Mutating a nanobody against the lipoprotein VirB7

The target is the type IV secretion system putative lipoprotein VirB7 from Ignavibacteriota: MKRIILLLFALLLVTSCSKKEEKFEAFGAEAFAFDIGDGTAEVNATVRVKGFTQTEKDNIYKAAVAYEVDLVKPDSTIRKSVFKFIQKDEKNEPINDVALDTQFSLDSTYKAGTYTLIYRIADKNSDNTLETKVNFDLEW

The starting nanobody, numbered sequentially along its chain, is: QVQLQESGGGLVQPGGSLRLSCAASGSISSIRFMGWYRQPPGKQREWVATITSNGQINYADSVKGRFAISRDNAKNTVYLQMNDLKPEDTAVYYCNATRFGSLSWGQGTQVTVSS

This is the structural model for those sequences.
């Protein structure tokens, strides 16, 4: 009798612990460069974020996530702010994650090699920020 | 595969306006980015404008304030409104659509700005 009650109480505690706040974090980073064949390359990237604060009113959920992307060249020099946006999502249900889509072009002065995108990400509904990186290769 | 069909090119006087359209069909649910490029006579293709699936818009410096890209998701169509056209805007304009791992191009539409 007491052991059964203790097991049920422990199960309730476990389920309560699973309701902890979700951490503001990035995942699913992908980046590609496409040689267009005319002396330019198109860079396409995405990063997903979760654990942002969202507002709710009348079952309408809103998220706002700002991001700014810097480009690290193979020689380690940095071209700042190749892409900047505030992604705003709105749904009739809680928002699980937000995609931070990115596109820009490189001309033929950019050497072949490995490049790094640095995402500087801010949740507009809290003080939370994060930084994440994704690599891509450029070949001509 | 994604198929792109451009329309709306033509001859216009300096200071005039044109609106280009690019209708997408086929495997359109996977499109991440759509945009416009142009190839001026005797030059390489250059980027003009991009719109992402999330609605982010970017422009080349040479067209900022004069060109406007927009998207009609119900029609799977991207537009390029070109205002205050100049002779240097003369080019074949290409629409593109990007999915991760692939690009699709339209056949191009000619824009000529001449007095």
């Amino acid at each position: 009798m007491k052991r059964i009650i203790l097991l049920l109480f422990a199960l309730l505690l476990v389920t309560s612990c699973s309701k902890k706040e979700e951490k503001f974090e990035a995942f699913g980073a992908e980046a590609f460069a496409f040689d267009i064949g005319d002396g330019t390359a198109e860079v396409n990237a995405t990063v997903r974020v979760k654990g942002f604060t969202q507002t709710e009113k009348d079952n309408i959920y809103k998220a706002a996530v700002a991001y700014e992307v810097d480009l690290v060249k193979p020689d380690s020099t940095i071209r700042k702010s190749v892409f900047k946006f505030i992604q705003k999502d709105e749904k009739n249900e809680p928002i699980n994650d937000v995609a931070l889509d990115t596109q820009f072009s490189l001309d033929s002065t950019y050497k072949a090699g490995t490049y790094t995108l640095i995402y500087r990400i801010a949740d507009k509904n809290s003080d939370n920020t994060l930084e994440t990186k994704v690599n891509f290769d450029l070949e001509w | 595969q994604v198929q792109l069909q451009e329309s709306g090119g033509g001859l216009v006087q300096p200071g005039g306006s044109l609106r280009l359209s690019c209708a997408a069909s086929g495997s359109i649910s996977s499109i991440r980015f759509m945009g416009w490029y142009r190839q001026p006579p005797g030059k390489q293709r250059e980027w003009v404008a991009t719109i992402t699936s999330n609605g982010q818009i970017n422009y080349a410096d040479s067209v900022k304030g004069r060109f406007a890209i927009s998207r009609d998701n119900a029609k799977n169509t991207v537009y390029l409104q070109m205002n205050d056209l100049k002779p240097e805007d003369t080019a074949v304009y290409y629409c593109n659509a990007t999915r991760f791992g692939s690009l699709s191009w339209g056949q191009g539409t000619q824009v000529t700005v001449s007095s």

All structures and binding changes described here are computed predictions, not observations.

Round 1. Problem: What does T98L/F100R/S102G, in the binder's CDR3, do to predicted binding? The starting design, the current lead, has no reliable placement on the target, so its residues have no assignable contacts. Solution: It weakens predicted binding. The variant cannot be placed either, and the loss cannot be traced to any one mutation.

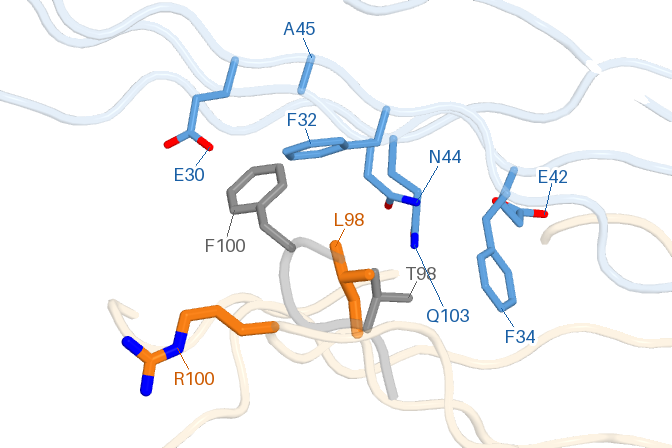
T98L and F100R near target E30, F32, F34 and E42, with old side chains gray, new ones orange and target residues blue. The close-ups each come from a single predicted structure, whose polar contacts are dashed; the text counts only contacts that most of the models share.

Round 2. Problem: Is F33L, which swaps an aromatic ring in CDR1 for a smaller aliphatic group, worth pursuing? Solution: No, it is predicted to bind worse. The ring may matter, but there is no dependable pose to show why.

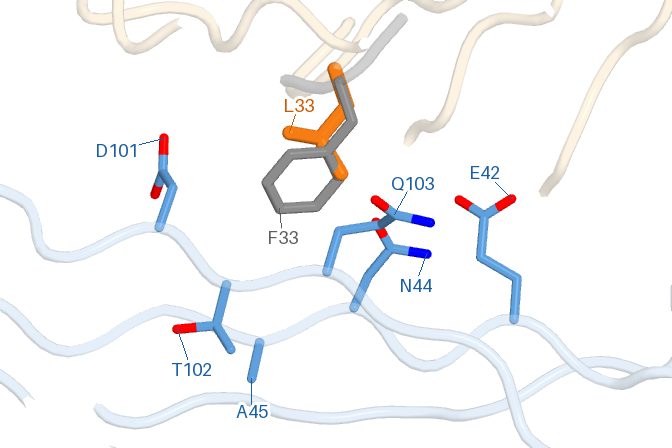
F33L with target N44, A45, D101 and T102.

Round 3. Problem: Does N54V, which replaces a polar amide in CDR2 with a branched hydrophobic group, improve or worsen predicted binding? Solution: It worsens it. The docking remains uncertain, so contacts offer no explanation.

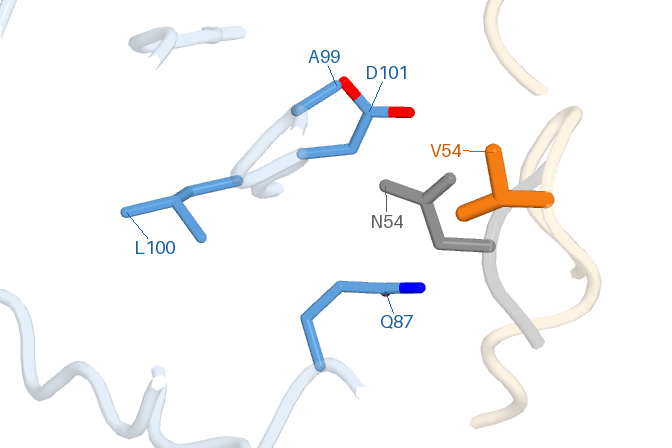
N54V with target Q87, A99, L100 and D101.

Round 4. Problem: Would F33I/S102N, which removes the CDR1 ring and adds an amide to CDR3, be preferred over the current lead? Solution: No, the lead is predicted to bind better. The result echoes F33L, though S102N could also contribute, and no trustworthy pose emerges.

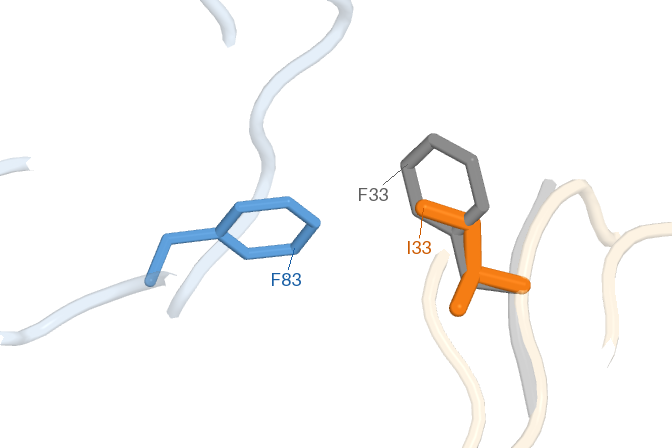
F33I with target F83, the old binder laid onto the new pose.

Round 5. Problem: What does T52E, which puts a negative charge in CDR2, do to predicted binding? Solution: It weakens it. The charge may be unwelcome, but the binder's position is too uncertain to say.

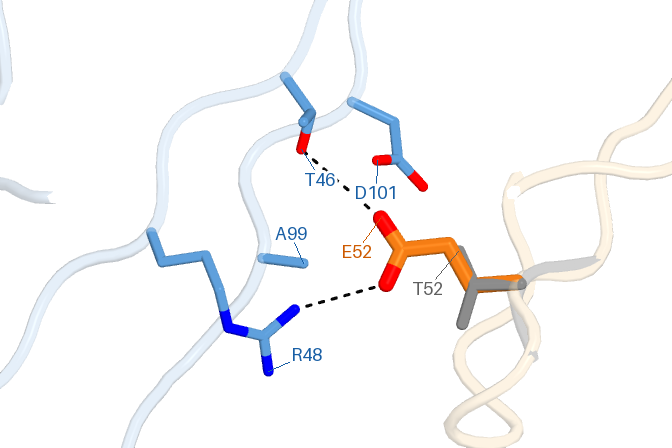
T52E with target T46, R48, A99 and D101, the old binder laid onto the new pose.

Round 6. Problem: Is F33Y, which keeps the CDR1 ring and adds a hydroxyl, worth pursuing? Solution: No, it is expected to bind worse, again without a settled pose. An aromatic ring alone is apparently not enough to replace phenylalanine.

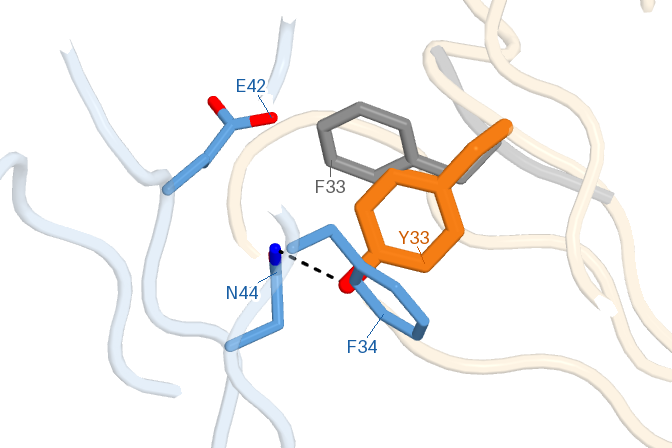
F33Y with target F34, E42 and N44, the old binder laid onto the new pose.

Round 7. Problem: Can you tell me whether T50A, which trims a CDR2 threonine to a methyl group, helps or hurts? Solution: It hurts predicted binding. Alanine loses a hydroxyl and some bulk, but neither loss can be tied to a contact.

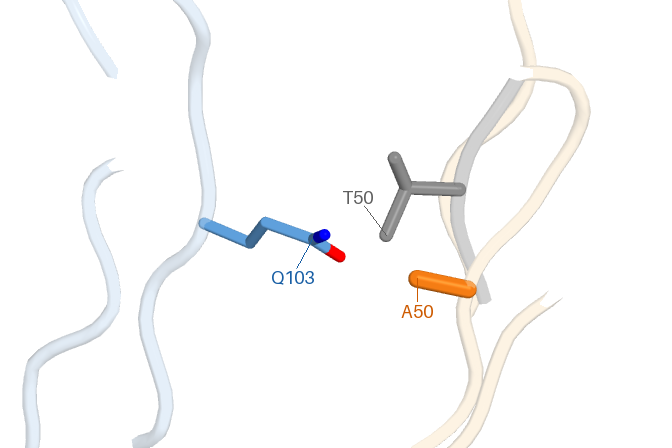
T50A with target Q103.

Round 8. Problem: Would S102G alone, which removes a small CDR3 side chain, be preferred over the current lead? Solution: No, the lead is predicted to bind better. Glycine may loosen the loop, though that is a guess without a credible pose.

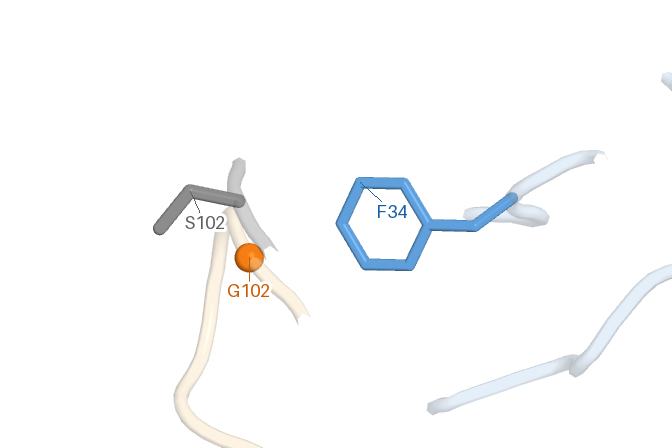
S102G with target F34.

Round 9. Problem: What does Q56F/F100S do to predicted binding? It adds a ring to CDR2 and removes one from CDR3, at positions with no established contacts. Solution: It strengthens predicted binding greatly, and the variant becomes the current lead. The binder now has a well-defined pose, with F56 resting against target F83 and F85 and S100 hydrogen bonding to target E30. Burying a ring against an aromatic patch and pairing a hydroxyl with a carboxylate are both plausible gains, but their shares cannot be separated.

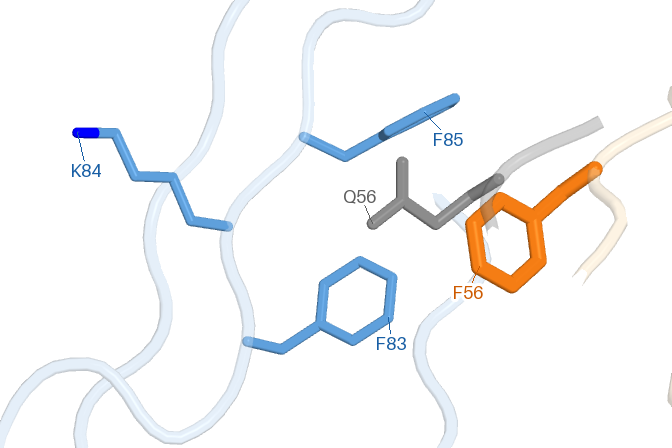
Q56F with target F83, K84 and F85.

Round 10. Problem: Is F33Y worth pursuing in this new background? Binder F33 lies against target N44, D101 and T102. Solution: No, it is predicted to bind far worse. Y33 still touches N44 and D101 and makes hydrogen bonds to the backbone of target A45 and T102, while binder R32 gains contact with target T46. The new bonds may not repay the cost of crowding a hydroxyl into the site. Together with the leucine and isoleucine variants, this suggests a spot closely fitted to phenylalanine.

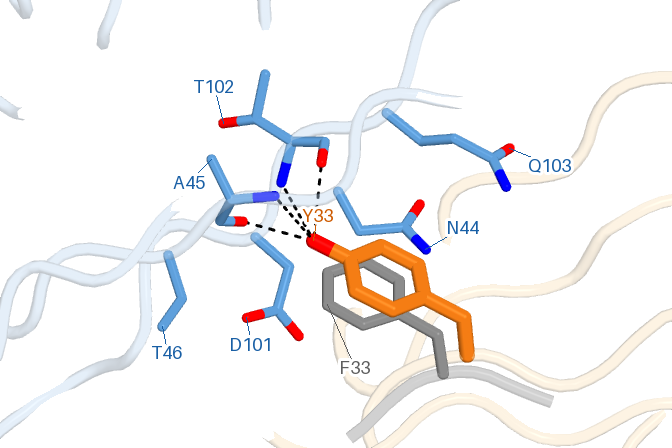
F33Y with target N44, A45, T46, D101 and T102.

Round 11. Problem: Does R32Q/N54L/F56Y improve or worsen predicted binding? Binder R32 forms a salt bridge with target D101 but sits near the like charge of target R48. Binder N54 touches target A99 and hydrogen bonds to its backbone and to D101, and binder F56 covers target F83 and F85. Solution: It worsens it sharply, and the pose is no longer reliable. Any relief of charge repulsion probably fails to offset losing the salt bridge and the amide while making the ring more polar. No single mutation can be blamed.

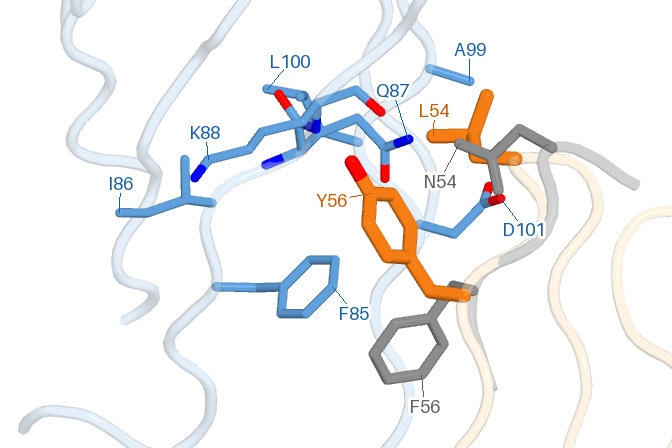
F56Y and N54L with target F85, Q87, A99 and D101, the variant laid onto the earlier design's pose.

Round 12. Problem: Would T52L be preferred over the current lead? Binder T52, in CDR2, touches and hydrogen bonds to target D101. Solution: Yes, it is predicted to bind better and becomes the lead. L52 gives up the hydrogen bond but reaches target F83, D101, T102 and Q103. Nearby, binder R32 settles against D101, F33 trades target T102 for A45, and N54 gains a hydrogen bond to target Y67. Leucine probably fills the space beside F83 better than threonine. A site flanked by a ring and an acid would also fit the earlier loss with glutamate.

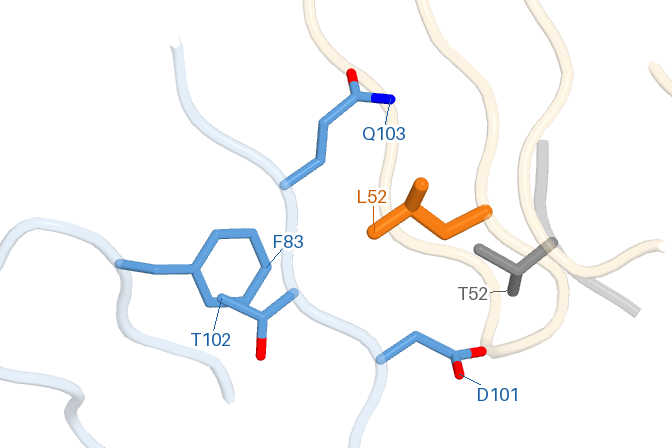
T52L with target F83, D101, T102 and Q103.

Round 13. Problem: What does G101D in the binder's CDR3 do to predicted binding? The glycine only grazes target F32 and F34. Solution: It weakens predicted binding severely. The new aspartate presses on target F32. Binder S53 gains a hydrogen bond to target D101, and binder T98 engages target E42 and N44, but binder R32, F33 and L52 each lose a packing contact. A carboxylate is likely a poor neighbor for this aromatic surface, and the loop may need glycine's flexibility.

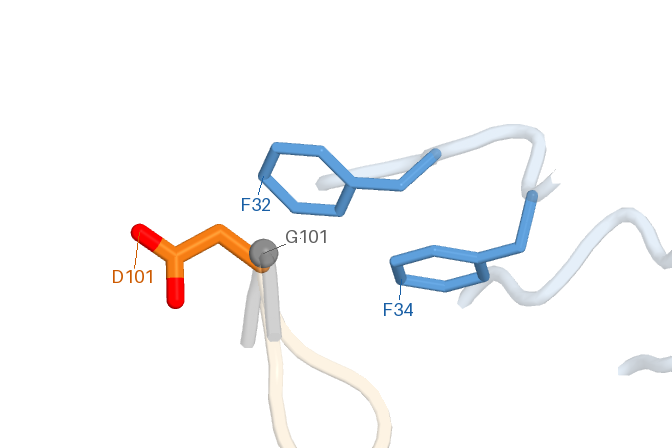
Binder G101D with target F32 and F34.

Round 14. Problem: Is N54Y worth pursuing? In the current lead, binder N54 hydrogen bonds to target Y67 and Q87, lies against F85, Q87 and D101, and bonds to D101 through its own backbone. Solution: No, it is expected to bind much worse. Y54 merely brushes Q87, and new contacts from binder F33 to target T102 and binder T98 to target N44 do not compensate. The ring seems unable to fit where the amide sat. As the valine and leucine variants also suggest, this position appears ill suited to hydrophobic bulk.

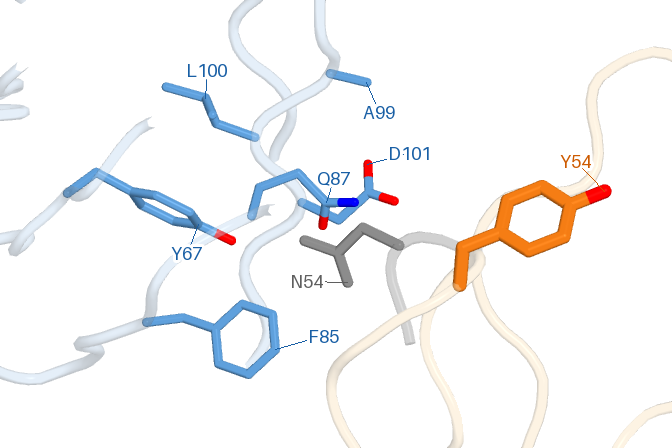
N54Y with target Y67, F85, Q87 and D101.

Round 15. Problem: Can you tell me whether L103R helps or hurts? Binder L103, in CDR3, leans on target F34. Solution: It improves predicted binding, and the variant takes over as lead. R103 keeps the F34 contact and adds a salt bridge to target E42. Binder Q44 gains contact with target G37, while binder F33, Y37 and T98 lose interactions with target D101, I36 and N44, respectively. Arginine probably suits the site because its long stem can lie on the ring while its charged tip reaches the acid.

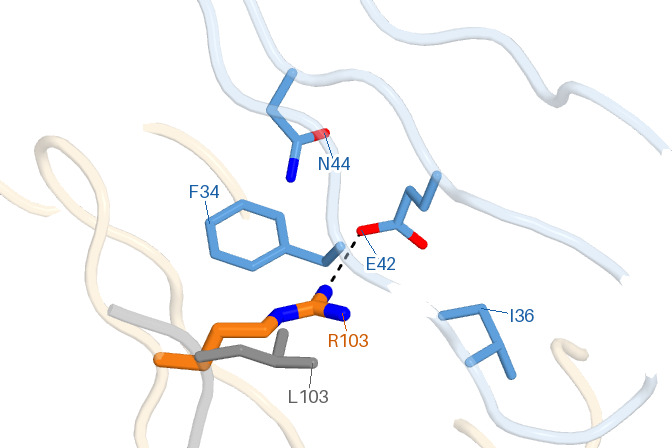
L103R with target F34, I36, E42 and N44.

Round 16. Problem: Would S30G/S53A/N54G be preferred over the current lead? Binder S30 has no consistent target contact, S53 just skims target D101, and N54 holds its network with target Y67, F85, Q87 and D101. Solution: Yes, it is predicted to bind better and is carried forward. G30 and A53 remain as peripheral as the serines were, and G54 makes only a backbone hydrogen bond to Q87. Binder F33 regains target D101 and S100 meets target F32, while L52 loses target T102 and Q103. The contacts do not readily explain the gain. Glycine at 54 may ease a tight turn that tolerates bulk poorly, but none of the three mutations is tested alone.

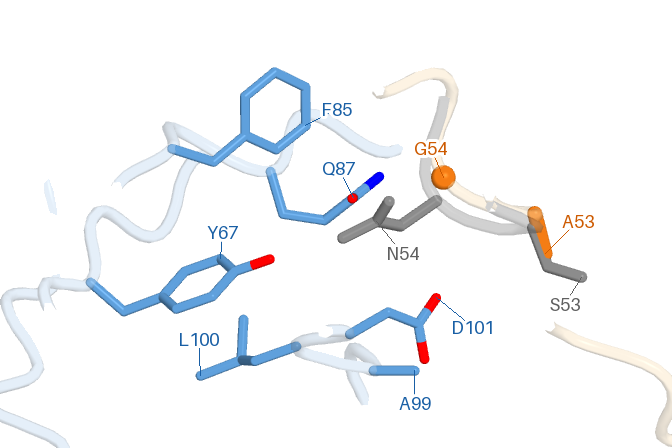
N54G and S53A with target Y67, F85, Q87 and D101.

Round 17. Problem: What does S102T do to predicted binding? Binder S102 makes only glancing contact with target F34. Solution: Nothing notable; predicted binding holds steady and the lead is kept. T102 is just as marginal, so the extra methyl group apparently finds little to touch.

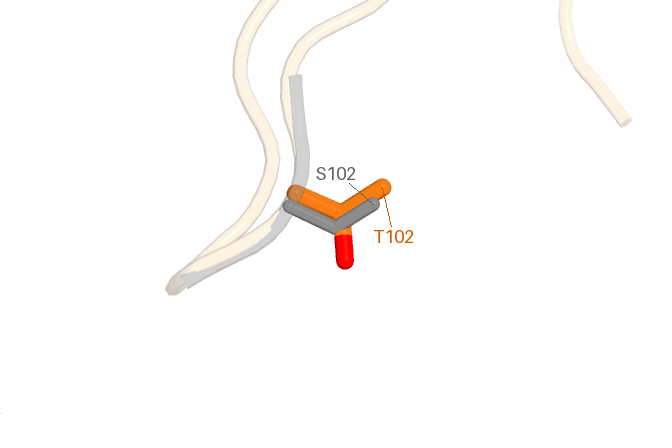
S102T, with no target residue close enough to be drawn.

The best design overall comes from round 16 and carries S30G/T52L/S53A/N54G/Q56F/F100S/L103R. It has a confidently modelled interface and is predicted to bind far better than the start.

Its sequence is: QVQLQESGGGLVQPGGSLRLSCAASGSISGIRFMGWYRQPPGKQREWVATILAGGFINYADSVKGRFAISRDNAKNTVYLQMNDLKPEDTAVYYCNATRSGSRSWGQGTQVTVSS

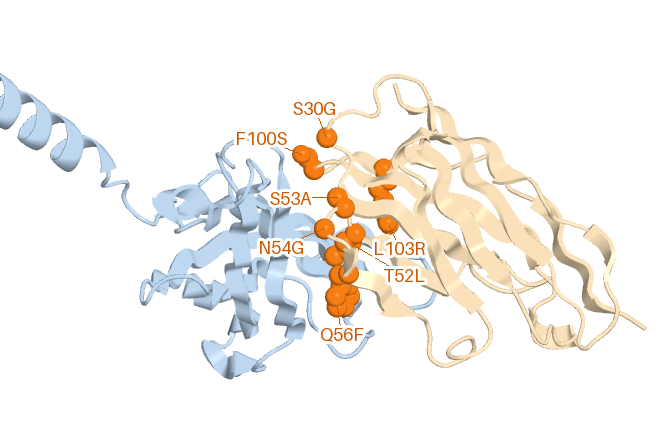
The final complex, with the target pale blue, the binder pale orange and side chains that differ from the start as orange spheres.

What does this target want from a binder? The predictions favor covering two aromatic patches on its strands and pairing with the acids beside them. At target F83 and F85, they favor hydrophobic CDR2 side chains, with phenylalanine at binder 56 and leucine at 52. At target F32 and F34, they favor a small hydroxyl at binder 100 to bond with target E30, glycine at 101, and arginine at 103 to span target F34 and E42. Binder T98 also rests on F34.

Between the patches, the modelled interface relies on binder F33 against target N44, A45 and D101, binder R32 in a salt bridge with D101, and binder T50 hydrogen bonded to target Q103. Glycine at binder 54 meets target Q87 through its backbone. The framework contributes too, with binder Y37 bonding to target E42 and binder Q44 touching target G37 and D38. The support for F56, S100 and G54 comes only from combined mutations.

The predictions disfavor acids at binder 52 and 101, hydrophobic bulk at 54, and every tested replacement of F33. Trimming T50 or S102 also costs predicted binding in the starting design, although threonine at 102 is tolerated in the final one. Extra hydrogen bonds are no guarantee, since both F33Y and G101D add them and are predicted to bind far worse.